Interface edits to a minibinder against ribosomal protein bL21

The target is large ribosomal subunit protein bL21.

Target sequence: MAYAIIETGGKQLRVEPGRFYDVERLPIEPEGTIDLEQVLLVQTDSQVHVGQPYVSGAVVSGTVMEHRRGPKVIVYKMRPKKKTRRKKGHRQELTRIMINEIRLNGESLGG

Starting binder sequence: GPSEEDLAEAEDLLERMEGVLEGVDPRERRRLMRALRRRVRRHAGSARFRRQFRALVEQFEELDVEHRNRLPAVLYLILDLQ

A model of the two together, with the target as the first chain:
Amino acid sequence: MAYAIIETGGKQLRVEPGRFYDVERLPIEPEGTIDLEQVLLVQTDSQVHVGQPYVSGAVVSGTVMEHRRGPKVIVYKMRPKKKTRRKKGHRQELTRIMINEIRLNGESLGG
Amino acid sequence: GPSEEDLAEAEDLLERMEGVLEGVDPRERRRLMRALRRRVRRHAGSARFRRQFRALVEQFEELDVEHRNRLPAVLYLILDLQ
Repeated sequence: MAYAIIETGGKQLRVEPGRFYDVERLPIEPEGTIDLEQVLLVQTDSQVHVGQPYVSGAVVSGTVMEHRRGPKVIVYKMRPKKKTRRKKGHRQELTRIMINEIRLNGESLGG
Repeated sequence: GPSEEDLAEAEDLLERMEGVLEGVDPRERRRLMRALRRRVRRHAGSARFRRQFRALVEQFEELDVEHRNRLPAVLYLILDLQ
């Protein structure tokens, strides 16, 4: 079974075809497709490809399912010099993507 | 079980990986290596596992020093340590 490690929004995640993941908001409408090219590693049953920093020719394709906001978190811990700062809720903007396929140099490795 | 030669290779690969992580915070390196040794011991009898681990170590050794700062995160993901 193939998987890839990708980088998006300054974060790394492990992805597999046929599964969905929440990532930092992407400027693509629901049902739109995306090709993720910042692929740090691809592993299959027979091969490992580690990028420098990205695996050349590797593409992880996906479909945007929806945009959503993450759980509300409270932003506080004001230091004494900012005593007037109030408690503030914050929710990260996220995009849920379905991972369709992992390709290397045009060849599907999974999906 | 794994042969003496397979165990010796597994140990060599673990030492090489620890060298790749030389620039990582020592506490984090110890945690990663502990998990990696556990995984390798569990699967040392698998020729497929040994081949894949060898390829991984060799490729990590080829990473430019500037790109090695991502290795802890990548290794956590490879080892499925959440």

All structures and binding outcomes described here are computed predictions, not measurements.

Trial 1 makes D64R in the binder loop between helices 3 and 4, where the backbone of Asp64 hydrogen-bonds to target Gln52. The edit is predicted to diminish binding relative to the parent, meaning the best design so far, and is dropped. Arg64 only grazes target Gln52, which suggests that the side chain here influences how the loop presents its backbone.

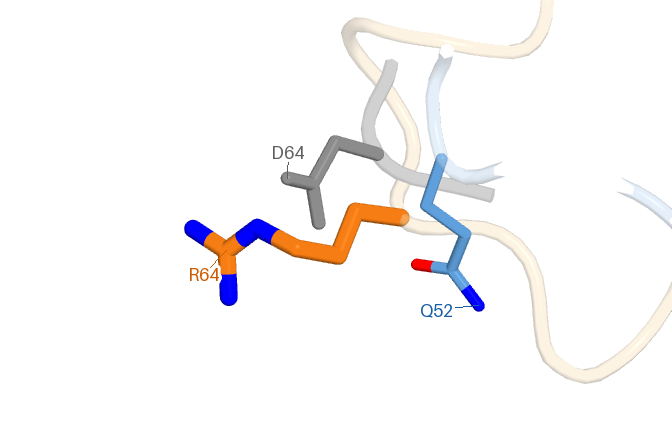
D64R beside target Gln52, with the old side chain in gray, the new one in orange and the target in blue. Throughout, dashed lines are the polar contacts of just the one model drawn; the text counts only contacts that most of the models share.

Trial 2 tests L63F in the same loop, where Leu63 rests against target Val50 and Gln52. This is expected to hurt binding greatly, and the parent stays. The variant has no reliable bound arrangement, possibly because the larger, rigid aromatic ring does not fit beside the target.

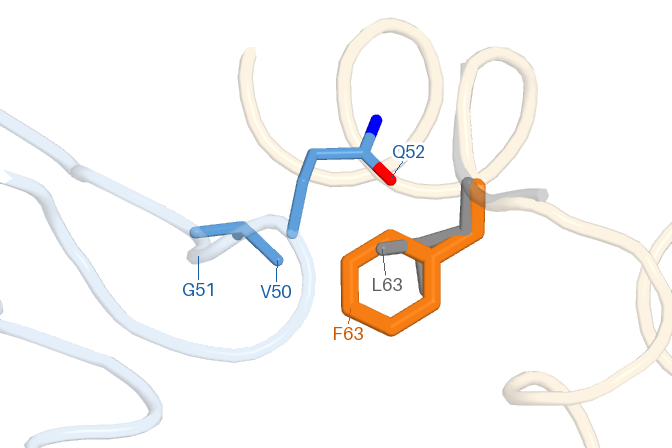
L63F laid onto the parent's pose, with target Val50, Gly51 and Gln52.

Trial 3 combines Q59M/L63K. Gln59, in binder helix 3, hydrogen-bonds to the backbone of target Val48 and Val50 and lies against Val50, while Leu63 touches target Val50 and Gln52. The pair is predicted to diminish binding sharply and is discarded. No dependable complex emerges. Lost hydrogen bonds or a charge next to the nonpolar valine could be responsible, but this trial cannot separate them.

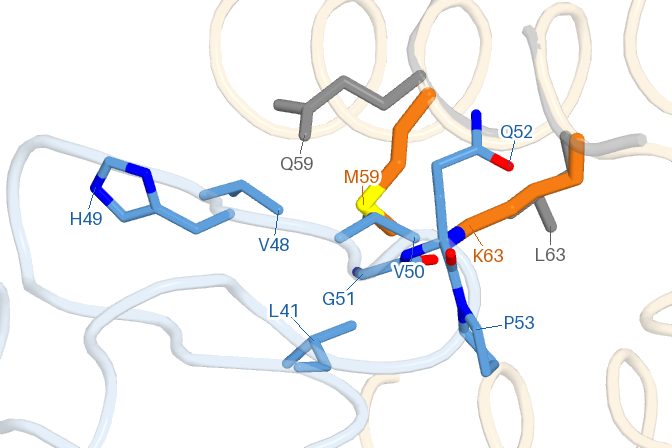
Q59M/L63K laid onto the parent's pose, with target Leu41 and Val48 through Pro53.

Trial 4 makes R48K/L77I. Arg48 in helix 3 forms a salt bridge with target Asp45. Leu77 in helix 4 nestles among target strand residues Ile5, Gln12, Leu13 and Arg14, and its backbone hydrogen-bonds to Arg14. The edits are expected to hurt binding severely, and neither is kept. The binder can no longer be placed with confidence. Charge and hydrophobicity are conserved, so side-chain shape or hydrogen-bonding geometry probably matters at one or both sites.

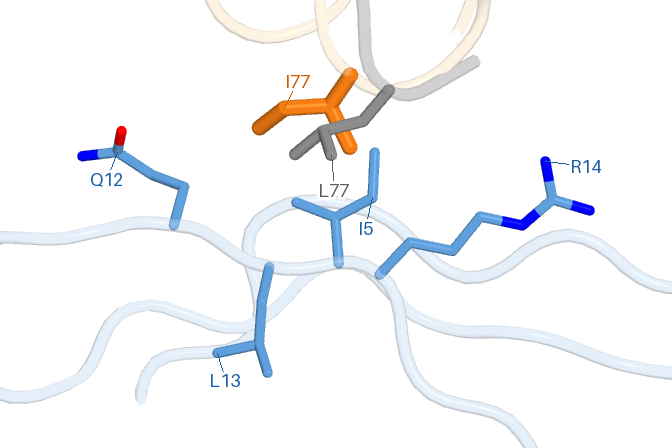
L77I among target Ile5, Gln12, Leu13 and Arg14.

In trial 5, R70P replaces a helix 4 arginine that forms a salt bridge with target Glu7 and leans on target Leu40. The edit is predicted to diminish binding greatly and is set aside. Its bound position is uncertain. Proline cannot pair with glutamate and lacks the backbone NH used in helical hydrogen bonding, so both the contact and the helix may suffer.

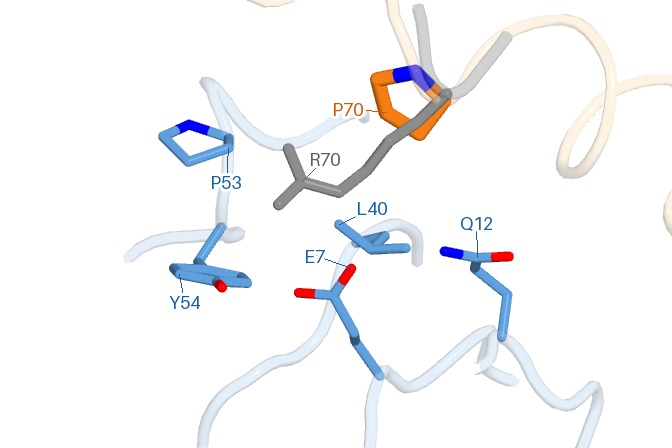
R70P with target Glu7, Gln12, Leu40, Pro53 and Tyr54.

Trial 6 applies L77W to the binder leucine that sits among target Ile5, Gln12, Leu13 and Arg14. Tryptophan is expected to hurt binding badly, so leucine remains. There is no trustworthy model of the new contacts, but a site that accommodates leucine may well be too tight for an indole ring.

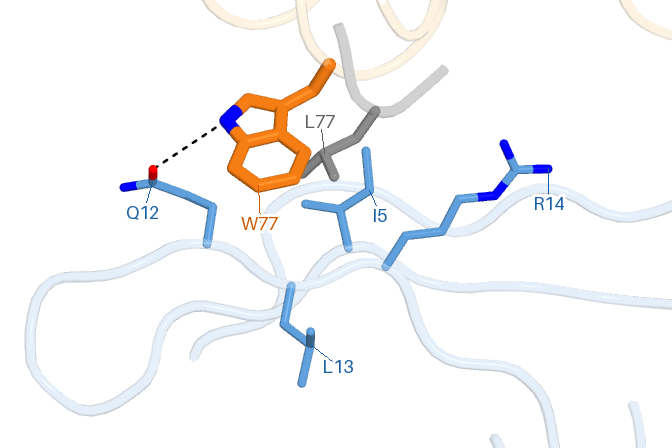
L77W with target Ile5, Gln12, Leu13 and Arg14.

Trial 7 introduces F60E in helix 3, where Phe60 lies against target Val50. The change is predicted to diminish binding steeply and is not retained. The variant finds no well-defined position on the target. A likely reason is that a carboxylate beside valine gives up water without gaining a polar partner.

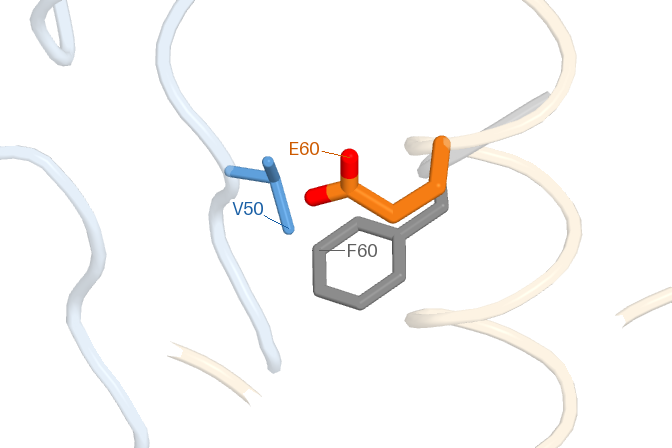
F60E laid onto the parent's pose, next to target Val50.

Trial 8 tests Q59M alone, changing the glutamine that hydrogen-bonds to the backbone of target Val48 and Val50. The edit is expected to hurt binding greatly, and Gln59 stays. The complex cannot be modelled reliably. Methionine is similar in length but has no amide, so the hydrogen bonds to this target strand appear important. This edit alone could account for the result of trial 3.

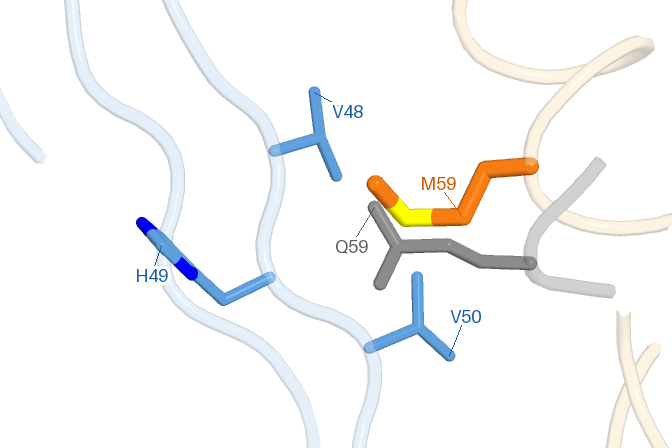
Q59M alongside target Val48, His49 and Val50.

Trial 9 makes Q59M/E62T, altering both that strand-contacting glutamine and Glu62, whose backbone at the end of helix 3 hydrogen-bonds to target Gln52. Together they are predicted to diminish binding sharply, and both are dropped. Again no credible arrangement results. Thr62 does not make up for Met59, and its own effect remains unknown.

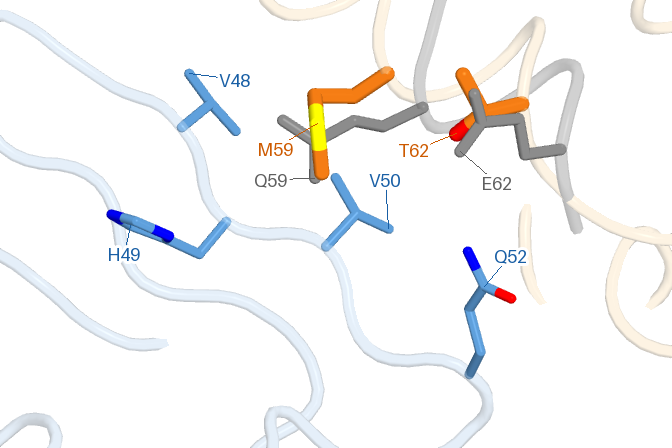
Q59M/E62T with target Val48, His49, Val50 and Gln52.

Trial 10 applies L63A to the loop leucine that touches target Val50 and Gln52. The edit is predicted to boost binding, and this variant becomes the parent. Ala63 only brushes target Gln52, but its neighbors gain packing: binder Asp64 against target Gln52, binder Glu66 against target Pro53, and binder His67 against target Leu40. A small residue seems to let the loop and the start of helix 4 settle onto the target, which also fits the results with phenylalanine and lysine here.

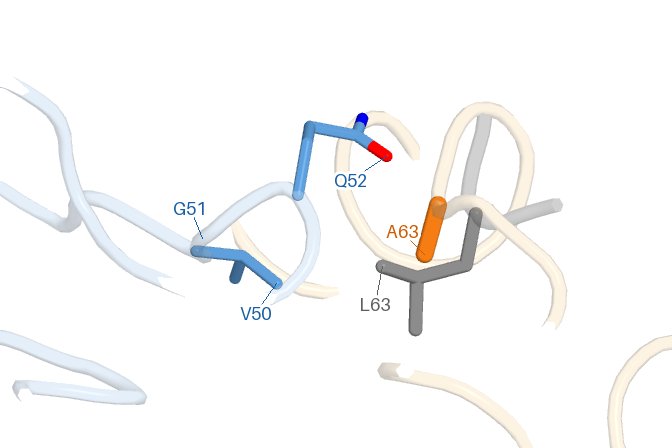
L63A beside target Val50, Gly51 and Gln52.

Trial 11 makes Q52D in helix 3 of the new parent. The binder's Gln52 hydrogen-bonds to target Gln43 and to the backbone of target Thr44 and Asp45. Aspartate is expected to hurt binding severely and is not adopted. No reliable contacts can be assigned. The shorter side chain cannot donate hydrogen bonds when charged, and it may also be repelled by target Asp45.

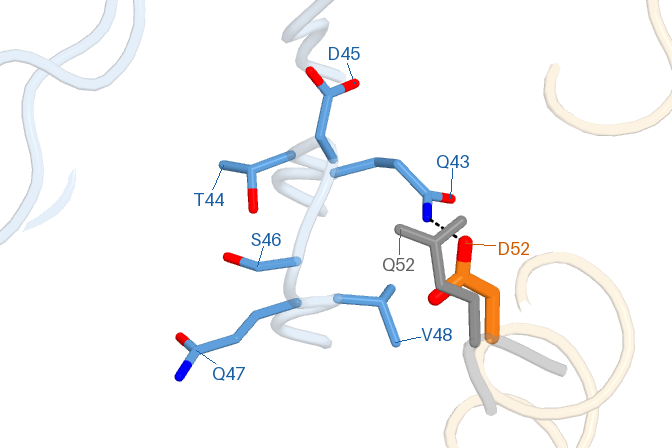
Binder edit Q52D with target residues Gln43 through Val48.

Trial 12 combines A73G/L77V in helix 4. Ala73 touches target Gln12, and Leu77 contacts target Ile5 and Gln12 through Arg14. The pair is predicted to diminish binding greatly, leaving the parent unchanged. The binder's placement becomes uncertain. Glycine may loosen the helix, and the short, beta-branched valine may underfill the leucine's site, though neither effect is isolated.

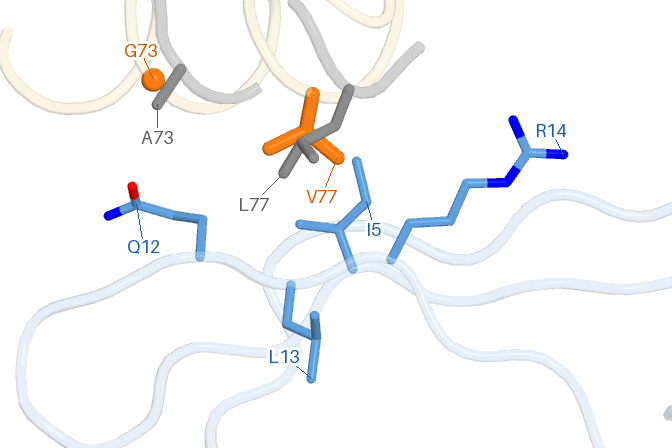
A73G/L77V with target Ile5, Gln12, Leu13 and Arg14.

Trial 13 tests R70L. In this parent, Arg70 pairs with target Glu7, lies against target Leu40 and also hydrogen-bonds to target Tyr54. The edit is expected to hurt binding badly, and arginine is retained. Leu70 makes only glancing contact with target Glu7, Gln12, Leu40 and Pro53, and the packing that binder Asp64, Glu66 and His67 gained in trial 10 disappears. Because leucine suits a helix, the loss points to arginine's charged, hydrogen-bonding tip as an anchor for this region.

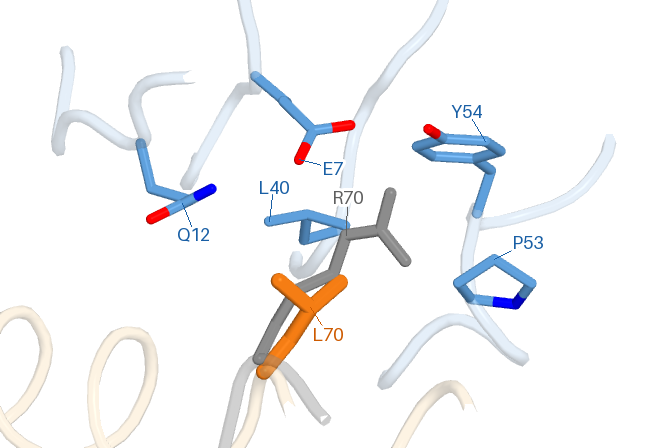
R70L with target Glu7, Gln12, Leu40, Pro53 and Tyr54.

Trial 14 makes D64I/R70E. Binder Asp64 meets target Gln52 through packing and a backbone hydrogen bond, and Arg70 engages target Glu7, Leu40 and Tyr54. These edits are predicted to diminish binding steeply and are discarded. The complex is too uncertain to read. Glu70 would face a like charge on target Glu7, a plausible cause, but Ile64 may contribute as well.

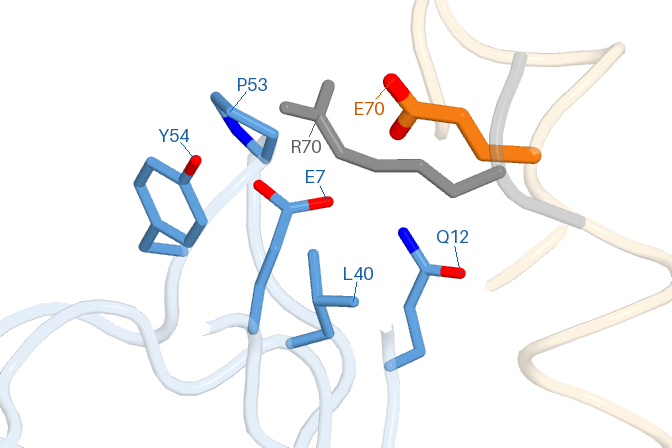
R70E laid onto the parent's pose, with target Glu7, Gln12, Leu40, Pro53 and Tyr54.

In trial 15, F60I replaces the helix 3 phenylalanine that rests on target Val50. The edit is expected to help binding and joins L63A in the parent. Ile60 lies against the same valine, so the contacts do not explain the gain. Taken with F60E, the result suggests that this position needs a nonpolar side chain but not an aromatic one.

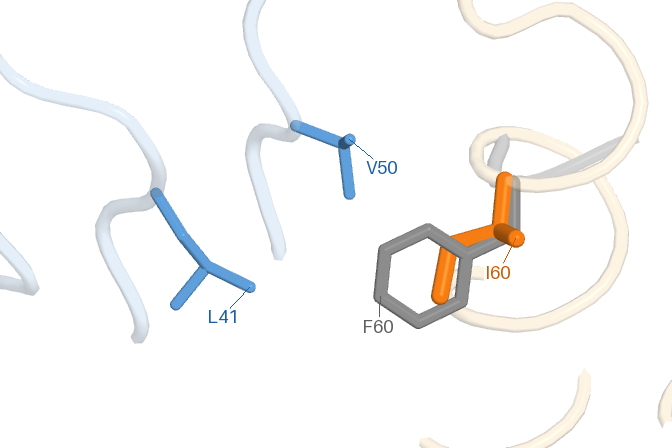
F60I near target Leu41 and Val50.

Trial 16 combines A55S/N69Q. Ala55 in helix 3 scarcely reaches target Val48, and Asn69 in helix 4 has no consistent contact with the target. The pair is predicted to boost binding, and both edits are kept. Ser55 sits against target Gln47 and Val48 and hydrogen-bonds to the Val48 backbone, while Gln69 still lacks a stable partner on the target. Binder Gln52 gains packing against target Gln43 and Asp45, as does binder Asp64 against target Pro53. The new hydrogen bond is a plausible contributor, but neither edit is tested alone, so the gain belongs to the pair.

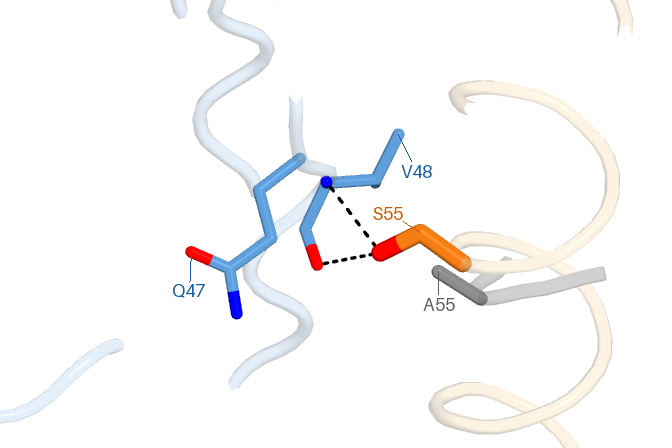
A55S beside target Gln47 and Val48.

The best design overall carries A55S/F60I/L63A/N69Q. It is predicted to bind far better than the starting design, and its interface is modelled with confidence.

Final binder sequence: GPSEEDLAEAEDLLERMEGVLEGVDPRERRRLMRALRRRVRRHAGSARFRRQFRSLVEQIEEADVEHRQRLPAVLYLILDLQ

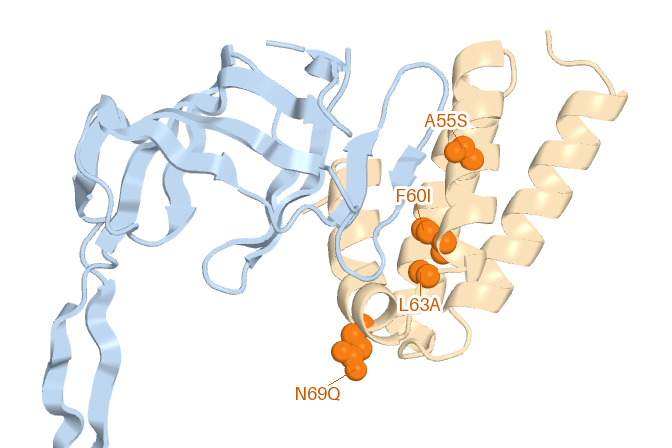
The whole final complex, with the target in pale blue, the binder in pale orange and side chains that differ from the start as orange spheres.

The predictions favor a binder whose helix 3 offers hydrogen bonds to the target stretch from Gln43 to Val50, especially its backbone. That means glutamine at binder positions 52 and 59, possibly aided by serine at 55, with a nonpolar residue such as isoleucine at 60 against target Val50. In the binder loop, they favor a small alanine at 63, which appears to let its neighbors pack, and aspartate over arginine at 64. In helix 4, they favor Arg70 to engage target Glu7, Leu40 and Tyr54, and Leu77 to fit among target Ile5, Gln12, Leu13 and Arg14.

The predictions disfavor bulky aromatics at binder positions 63 and 77, acidic residues at 52 and 60, loss of the amide at 59, and every tested replacement of Arg70. Even conservative changes at 48, 73 and 77 call for caution, although the evidence against them comes only from paired edits.